The surface our binder covered was a patchwork of helices, loops and a bit of strand, with charged side chains lying among nonpolar ones. It belonged to an Acetobacteraceae protein containing an FMN-binding domain of the pyridoxamine 5'-phosphate oxidase Alr4036 family. Every structure and binding effect here was computed, and none was measured.

The target sequence was: MQTSALEFIEAGLVALERSVRDHDGELRNIQLATLSPDLHPGLRTLVLRSFERSPPCAEMHSDTRADKVRDIAQAGQVTLLAWSGAEHLQLRLEGTARLHCDDEIARRRWDTLSPNARNTYGHVAIPGTPIADPDEQAHLPPDEQFRQFTVILVSLATIDVLRLGPGGQQTRASGRFTASGITAAWISP

The binder, a nanobody, began as: QVQLQESGGGSVQPGGSLTLSCAASGYTYSLTAMGWFRQAPGKENEGVAAILLFNNRATYADSVKGRFTISRDNAKDTVYLRMNSLKPEDTAIYYCASGRIYSTRPEYYEYWGQGTQVTVSS

Predicted structure:
């Protein structure tokens, strides 16, 4: 039985969902690409905190002061890339990012974080700026730490799945998320 | 260098309204927040309102909630403080500030304007 393009895309989505659910997979370590206001590409690894299909949405967290937040505020189009060496699988997702800070959505996510997780958003020093000593970082008061916490929600439009097989074989499909599901097609690798 | 210039101060009767403006120049798009602060005679500088620049989310001191509104005109790099229902205790020099931490605490702001006087005479 031949696998359809839709079944191939679905297998990629299942792998992503499993990686997020089980907290142990290469695919939950997402590379997020953004565009700076001066059109310079930005790229960094983030943890994919949740992934939903209906509506298709990916959630990540960031310090409010990070470059990625500035980038998204100016231009919301983003690309997510994940790779699994164990599964020989690449996922590329495209969509539009929205930011939530100091609002109900951010509060709900913040309230579920451990104190240690919250402290990653509480440094006085701004992400990416010089510091004197990596072991002696000052923290903001707890009530100010929440304001430095931003939830990134990406409304996903497309997914591209590439798998590497034996002998260098490459199988690739693209999918578009629609109101009724996914339309999928085989594409050239 | 970031430069901040306040305007719109003046005298008003209790219950009146004023709108302050703060024009920003320099590296304004790299900043996280702008805020309004005030200092009355004999008192410490206190936060009034702050605005998060990427989405215009605002926070306020309890003493001004419901009466004051901070807002922003992205096209003009200008932040406003609309003050309604003014009271004599609102009399102060009002300062615009900008910084990289979204807060109403003045110690987190790096750049400051020269101030504009607001007087609410009873």
């Amino acid at each position: 039985m031949q696998t359809s393009a839709l079944e191939f895309i679905e297998a990629g989505l299942v792998a992503l969902e499993r990686s997020v659910r089980d907290h142990d997979g290469e695919l939950r370590n997402i590379q997020l690409a953004t565009l700076s206001p001066d059109l310079h590409p930005g790229l960094r690894t983030l943890v994919l905190r949740s992934f939903e299909r209906s509506p298709p949405c990916a959630e990540m967290h960031s310090d409010t002061r990070a470059d990625k937040v500035r980038d998204i505020a100016q231009a919301g189009q983003v690309t997510l890339l994940a790779w699994s060496g164990a599964e020989h699988l690449q996922l590329r997702l495209e969509g539009t990012a929205r930011l939530h800070c100091d609002d109900e959505i951010a509060r709900r996510r913040w309230d579920t974080l451990s104190p240690n997780a919250r402290n990653t958003y509480g440094h006085v020093a701004i992400p990416g700026t010089p510091i004197a000593d990596p072991d002696e970082q000052a923290h903001l008061p707890p009530d100010e730490q929440f304001r430095q916490f931003t939830v990134i929600l990406v409304s996903l439009a497309t997914i591209d799945v590439l798998r590497l097989g034996p002998g260098g074989q490459q199988t690739r499909a693209s999918g578009r998320f629609t109101a009724s599901g996914i339309t999928a097609a085989w594409i050239s690798p | 260098q970031v430069q901040l210039q306040e305007s719109g101060g003046g005298s008003v009767q209790p219950g009146g309204s004023l709108t302050l403006s703060c024009a920003a120049s320099g590296y304004t798009y790299s900043l996280t927040a702008m805020g309004w602060f005030r200092q009355a005679p004999g008192k410490e500088n206190e936060g009034v309102a702050a605005i998060l620049l990427f989405n215009n989310r605002a926070t306020y001191a309890d003493s001004v909630k419901g009466r004051f509104t901070i807002s922003r005109d992205n096209a003009k790099d200008t932040v406003y403080l609309r003050m309604n229902s003014l009271k004599p205790e609102d009399t102060a020099i009002y300062y615009c500030a900008s910084g990289r931490i979204y807060s109403t605490r003045p110690e987190y702001y790096e750049y400051w304007g020269q101030g504009t006087q607001v007087t609410v005479s009873s």

Residues were numbered sequentially along each chain, without an antibody scheme. Each round changed the parent, meaning the best binder so far.

We began with isoleucine in place of Tyr29 in CDR1, plus lysine for Arg57 and asparagine for Thr59 in CDR2. On the target, Tyr29 had grazed Arg70, Arg57 had hydrogen-bonded to the Asp102 backbone and touched Asp103, and Thr59 had brushed Asp102 and Arg147. Predicted affinity was higher, and this became the parent. Ile29 packed against the target's Pro37 and Arg70, perhaps a snugger fit for a compact nonpolar group. Lys57 kept the backbone bond, Asn59 only grazed Arg147, and the binder's Tyr102 gained a backbone hydrogen bond to Gln148.

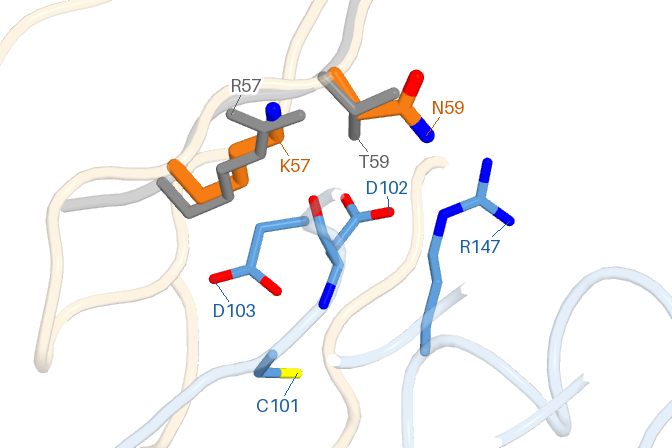
Lysine for Arg57 and asparagine for Thr59 near the target's Asp102 and Arg147, with old side chains gray, new ones orange and target residues blue. Each close-up shows one of several predicted models, with close polar atoms joined by dashes; only those that persist from model to model count as bonds in the text.

Round two put glutamate in place of Ser30, tyrosine for Asn55 and leucine for Ile101 in CDR3. The old residues had, respectively, grazed the target's Arg70, grazed Cys101 and leaned on Leu140. The modelled effect was unfavorable. Tyr55 hydrogen-bonded to the target's His100 and Asp103, and Leu101 added Arg65 and Gln148, but Glu30 found no steady partner and the binder's Phe54 lost Cys101. The new contacts may have come at the expense of the existing fit.

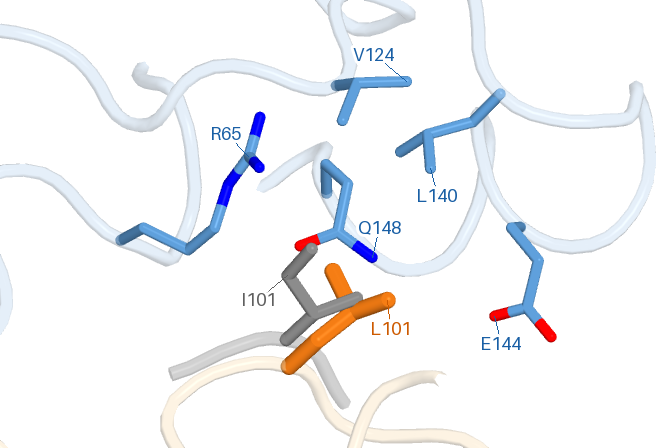
Leucine for Ile101 near the target's Arg65, Leu140 and Gln148.

Next came tyrosine in place of Arg105 and histidine for Tyr108, both in CDR3. Arg105 had formed salt bridges with the target's Asp143 and Glu144, while Tyr108 had rested on Leu140. The short version was likely much worse binding. Both replacements still packed against the target, but the salt bridges were gone. A neutral ring was probably a poor substitute for a positive charge beside those acids.

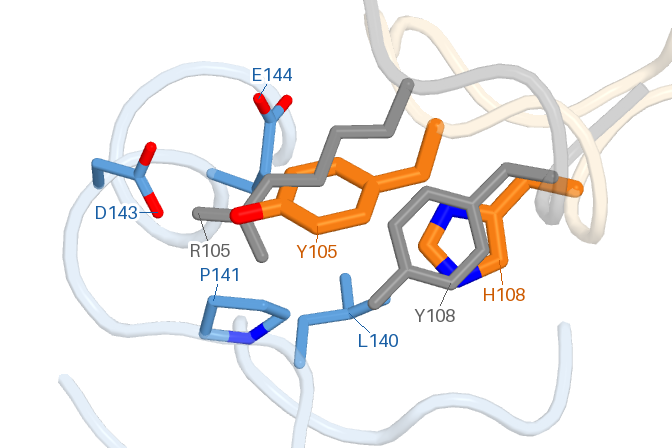
Tyrosine for Arg105 and histidine for Tyr108 near the target's Leu140, Asp143 and Glu144.

Round four tried tryptophan in place of Leu52, which had packed against the target's Cys101, and lysine for Ser103, which had hydrogen-bonded to Glu144. These produced far weaker predicted binding. The binder could not be placed reliably, so there were no contacts to read. Either larger side chain might have crowded the interface.

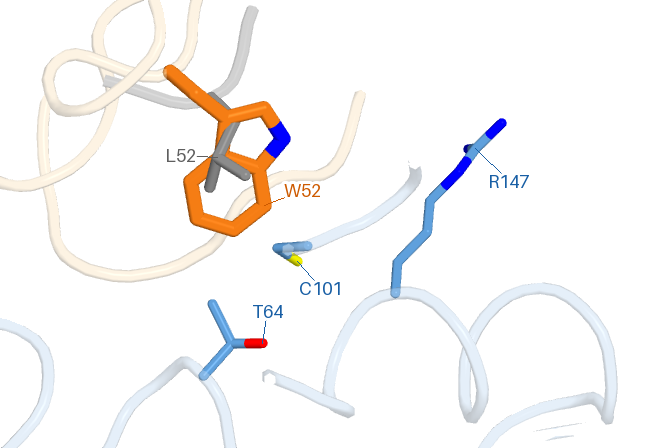
Tryptophan for Leu52 near the target's Thr64, Cys101 and Arg147.

We then evaluated aspartate in place of Ser30 and valine for Ile101, residues that had brushed the target's Arg70 and packed on Leu140, respectively. This binder was expected to bind more weakly than the parent. Asp30 made no lasting contact, and the shorter Val101 only skimmed Arg65, Leu140 and Gln148. Thinner packing may have contributed, and once again an acid at position 30 failed to engage the nearby arginine.

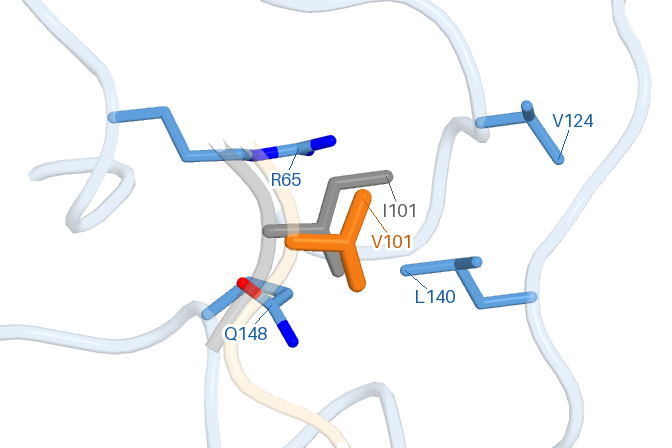
Valine for Ile101 near the target's Arg65, Leu140 and Gln148.

Round six put tryptophan in place of Tyr102 and histidine for Ser103. The tyrosine had hydrogen-bonded to the target's Asp102 and Gln148 and lain against Arg147, while the serine had bonded to Glu144. Computed affinity was far below the parent's, and no trustworthy pose emerged. Losing both hydroxyls while adding bulk plausibly disrupted this polar patch.

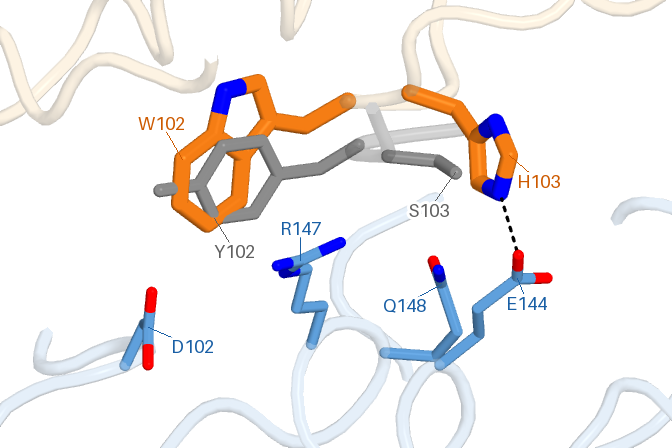
Tryptophan for Tyr102 and histidine for Ser103 near the target's Asp102, Glu144 and Arg147.

Then came glycine in place of Tyr27, which had no steady target contact, and proline for Ile101, still resting on the target's Leu140. The prediction was favorable, and both changes were carried forward. The pose shifted, with Pro101 settling against the target's Arg65 and Gly27 remaining unengaged. The binder's Ile29 reached Gln74 and its Asn55 bonded to the Cys101 backbone, although its Ser103 let go of Glu144. Proline restricts the backbone, so it may have held CDR3 in a better-fitting shape.

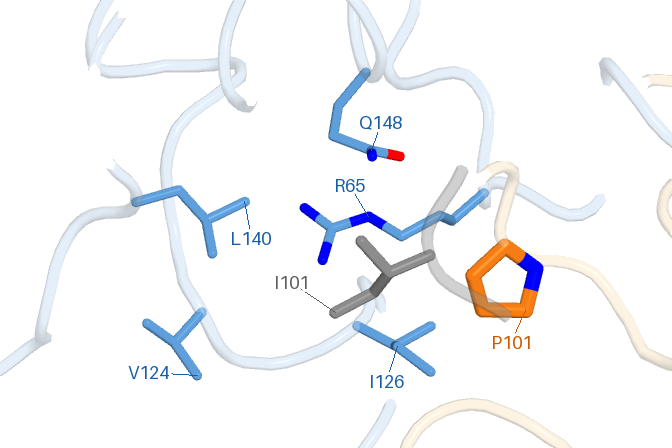
Proline for Ile101 near the target's Arg65, Ile126 and Leu140.

Round eight tried threonine in place of Ile29, now packed against the target's Pro37 and Gln74, and leucine for Thr104, which had no steady partner. In short, better binding looked likely, and this became the parent. Thr29 gave up Pro37 but stayed against Gln74 and gained a backbone hydrogen bond with it. Leu104 remained out of contact, so that bond was the more visible explanation, though neither change was tested alone.

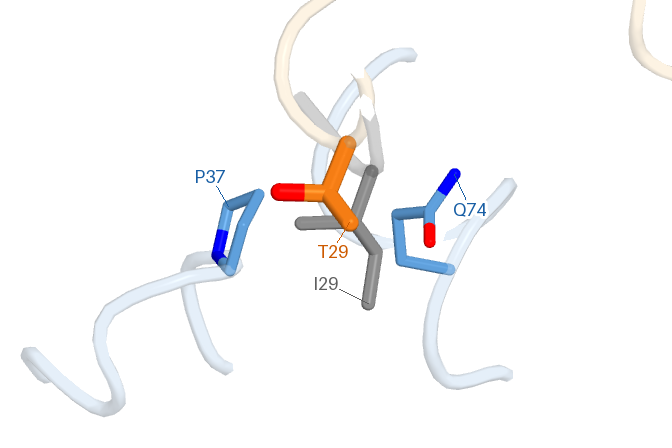
Threonine for Ile29 beside the target's Pro37 and Gln74.

Next we had tryptophan in place of Leu52 and histidine for Asn55. The leucine had packed against the target's Cys101, and the asparagine had hydrogen-bonded to its backbone. The pair produced much weaker modelled binding, without a dependable pose. Both variants carrying Trp52 had now fared this way, suggesting limited room there.

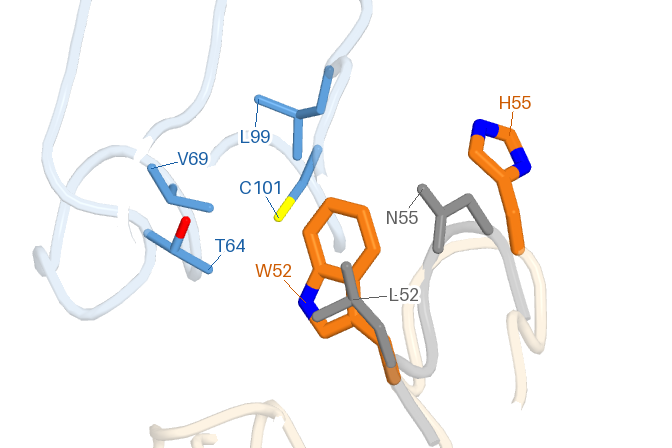
Tryptophan for Leu52 and histidine for Asn55 near the target's Val69, Leu99 and Cys101.

In round ten we evaluated alanine in place of Ser30 and tyrosine for Arg105. The serine had skimmed the target's Pro37 and Arg70, while the arginine had touched Leu140 and paired with Glu144. This binder was predicted to bind far more weakly. Ala30 kept the same faint contacts, and Tyr105 lay against Pro141 and Glu144 without a salt bridge. The binder's Ser103 regained Glu144, but its Thr32 lost Arg70 and its Pro101 lost Arg65. As in round three, the missing charge was the leading suspect.

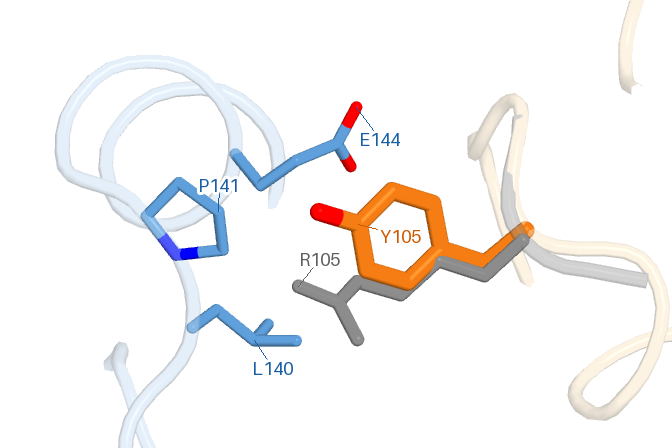
Tyrosine for Arg105 near the target's Leu140, Pro141 and Glu144.

Round eleven put glutamate in place of Asn59 and asparagine for Arg100. Asn59 had by now been hydrogen-bonding to the target's Arg147. Arg100 had bonded to the Arg65 backbone and formed a salt bridge with Asp67, despite sitting against the like-charged Arg70. Predicted affinity was much lower, and the placement was uncertain. Short, neutral asparagine probably could not replace arginine's reach and charge, although Glu59 may have shared the blame.

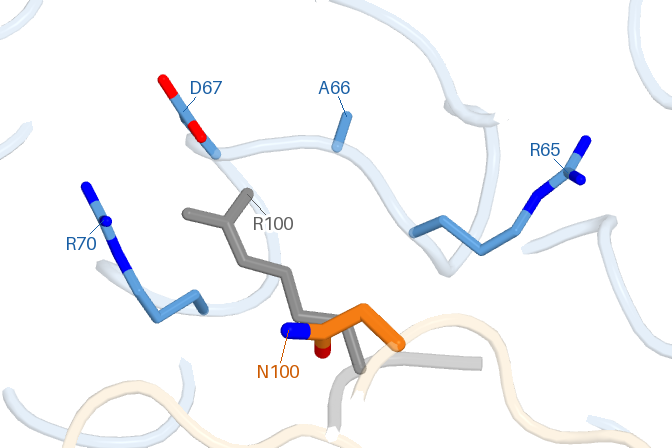
Asparagine for Arg100 near the target's Arg65, Asp67 and Arg70, with the variant laid onto the parent's pose.

We went on to tyrosine in place of Gly27, threonine for Asn59 and isoleucine for Leu104. Of the old residues, only Asn59 had steadily touched the target, at Arg147. There was essentially no computed effect, and the parent stayed. Tyr27 touched the target's Pro37 and bonded to Asp38, Thr59 kept the Arg147 bond, and Ile104 stayed clear, while the binder's Lys57 lost its backbone bond to Asp102. Gains and losses may have cancelled. Tolerating tyrosine again also hinted that proline had mattered more in round seven.

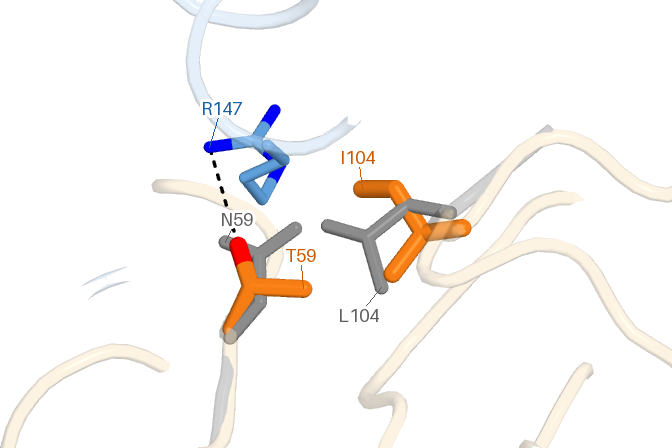
Threonine for Asn59 and isoleucine for Leu104, with the target's Arg147.

Round thirteen tried phenylalanine in place of Leu52, tryptophan for Phe54 and asparagine for Arg105. On the target, Leu52 had touched Cys101, Phe54 had nestled among Val69, Ala73, Leu99 and Cys101, and Arg105 had paired with Glu144. Much worse binding was the likely result, and no convincing pose was found. Crowding the nonpolar patch, losing the salt bridge, or both could have explained it.

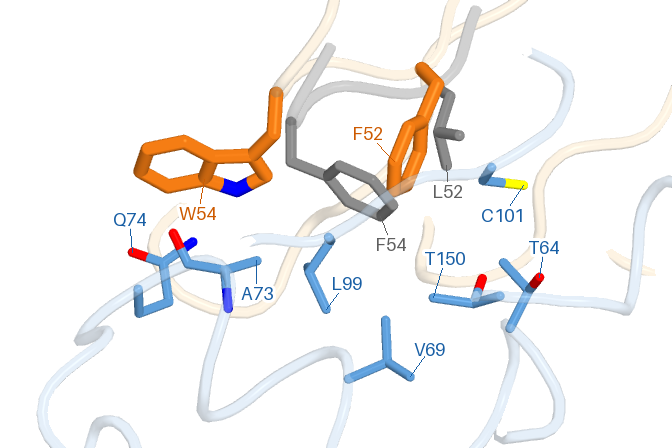
Tryptophan for Phe54 and phenylalanine for Leu52 near the target's Val69, Ala73, Leu99 and Cys101.

Then came arginine in place of Lys57 and threonine for Asn59, whose hydrogen bonds had gone to the target's Asp102 backbone and Arg147, respectively. These left predicted binding about unaltered, and the parent was kept. Arg57 preserved the backbone bond, while Thr59 touched Arg147 without bonding. Since this restored the starting residues, round one's gain may have come mainly from position 29, though the pose had since shifted.

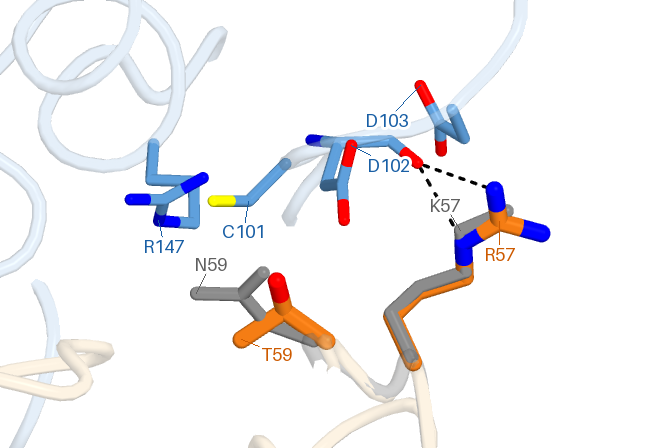
Arginine for Lys57 and threonine for Asn59 near the target's Asp102 and Arg147.

In round fifteen we evaluated lysine in place of Leu52, glycine for Ser103 and proline for Arg105. The old residues had, respectively, packed against the target's Cys101, grazed Gln148 and paired with Glu144. This binder was expected to bind far more weakly, and its position could not be settled. A charge in the nonpolar patch, a reshaped CDR3 and a lost salt bridge were all plausible causes.

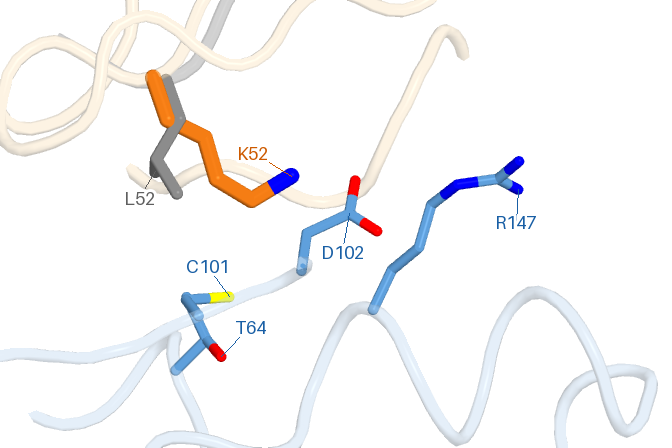
Lysine for Leu52 near the target's Thr64, Cys101 and Arg147.

The best design overall was therefore round eight's, carrying Gly27, Thr29, Lys57, Asn59, Pro101 and Leu104. It was predicted to bind far better than the start, with moderate confidence in its interface.

Its sequence was: QVQLQESGGGSVQPGGSLTLSCAASGGTTSLTAMGWFRQAPGKENEGVAAILLFNNKANYADSVKGRFTISRDNAKDTVYLRMNSLKPEDTAIYYCASGRPYSLRPEYYEYWGQGTQVTVSS

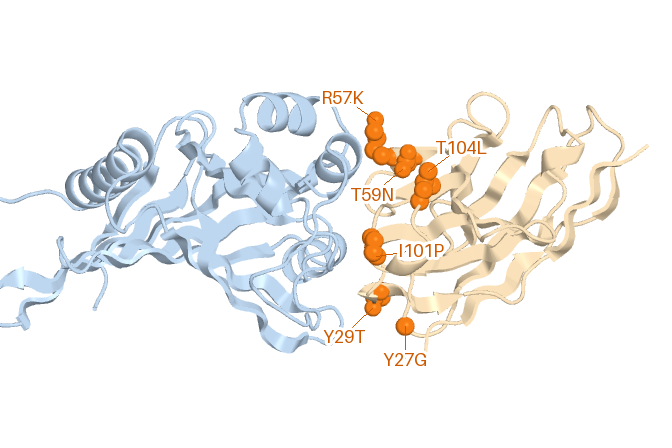
The final complex, with the target pale blue, the binder pale orange and side chains that differ from the start as orange spheres.

So what did this target want? The predictions favored a binder with Leu52 and Phe54 on the nonpolar patch around the target's Cys101, and with arginines at 100 and 105 facing the target's Asp67 and Glu144. They favored the binder's Tyr102 bonding to the target's Asp102 and Gln148, its Tyr108 against Val124 and Ile126, proline at 101, and threonine at 29 beside the target's Gln74. Around that core, asparagine suited binder position 55, either long basic residue served at 57, and asparagine or threonine served at 59.

Changes were always made in groups, so the warnings remained inferences. The predictions argued against bulk or charge at binder position 52, larger rings at 54 and 102, large side chains at 103, acids at 30, and above all the loss of arginine at 100 or 105.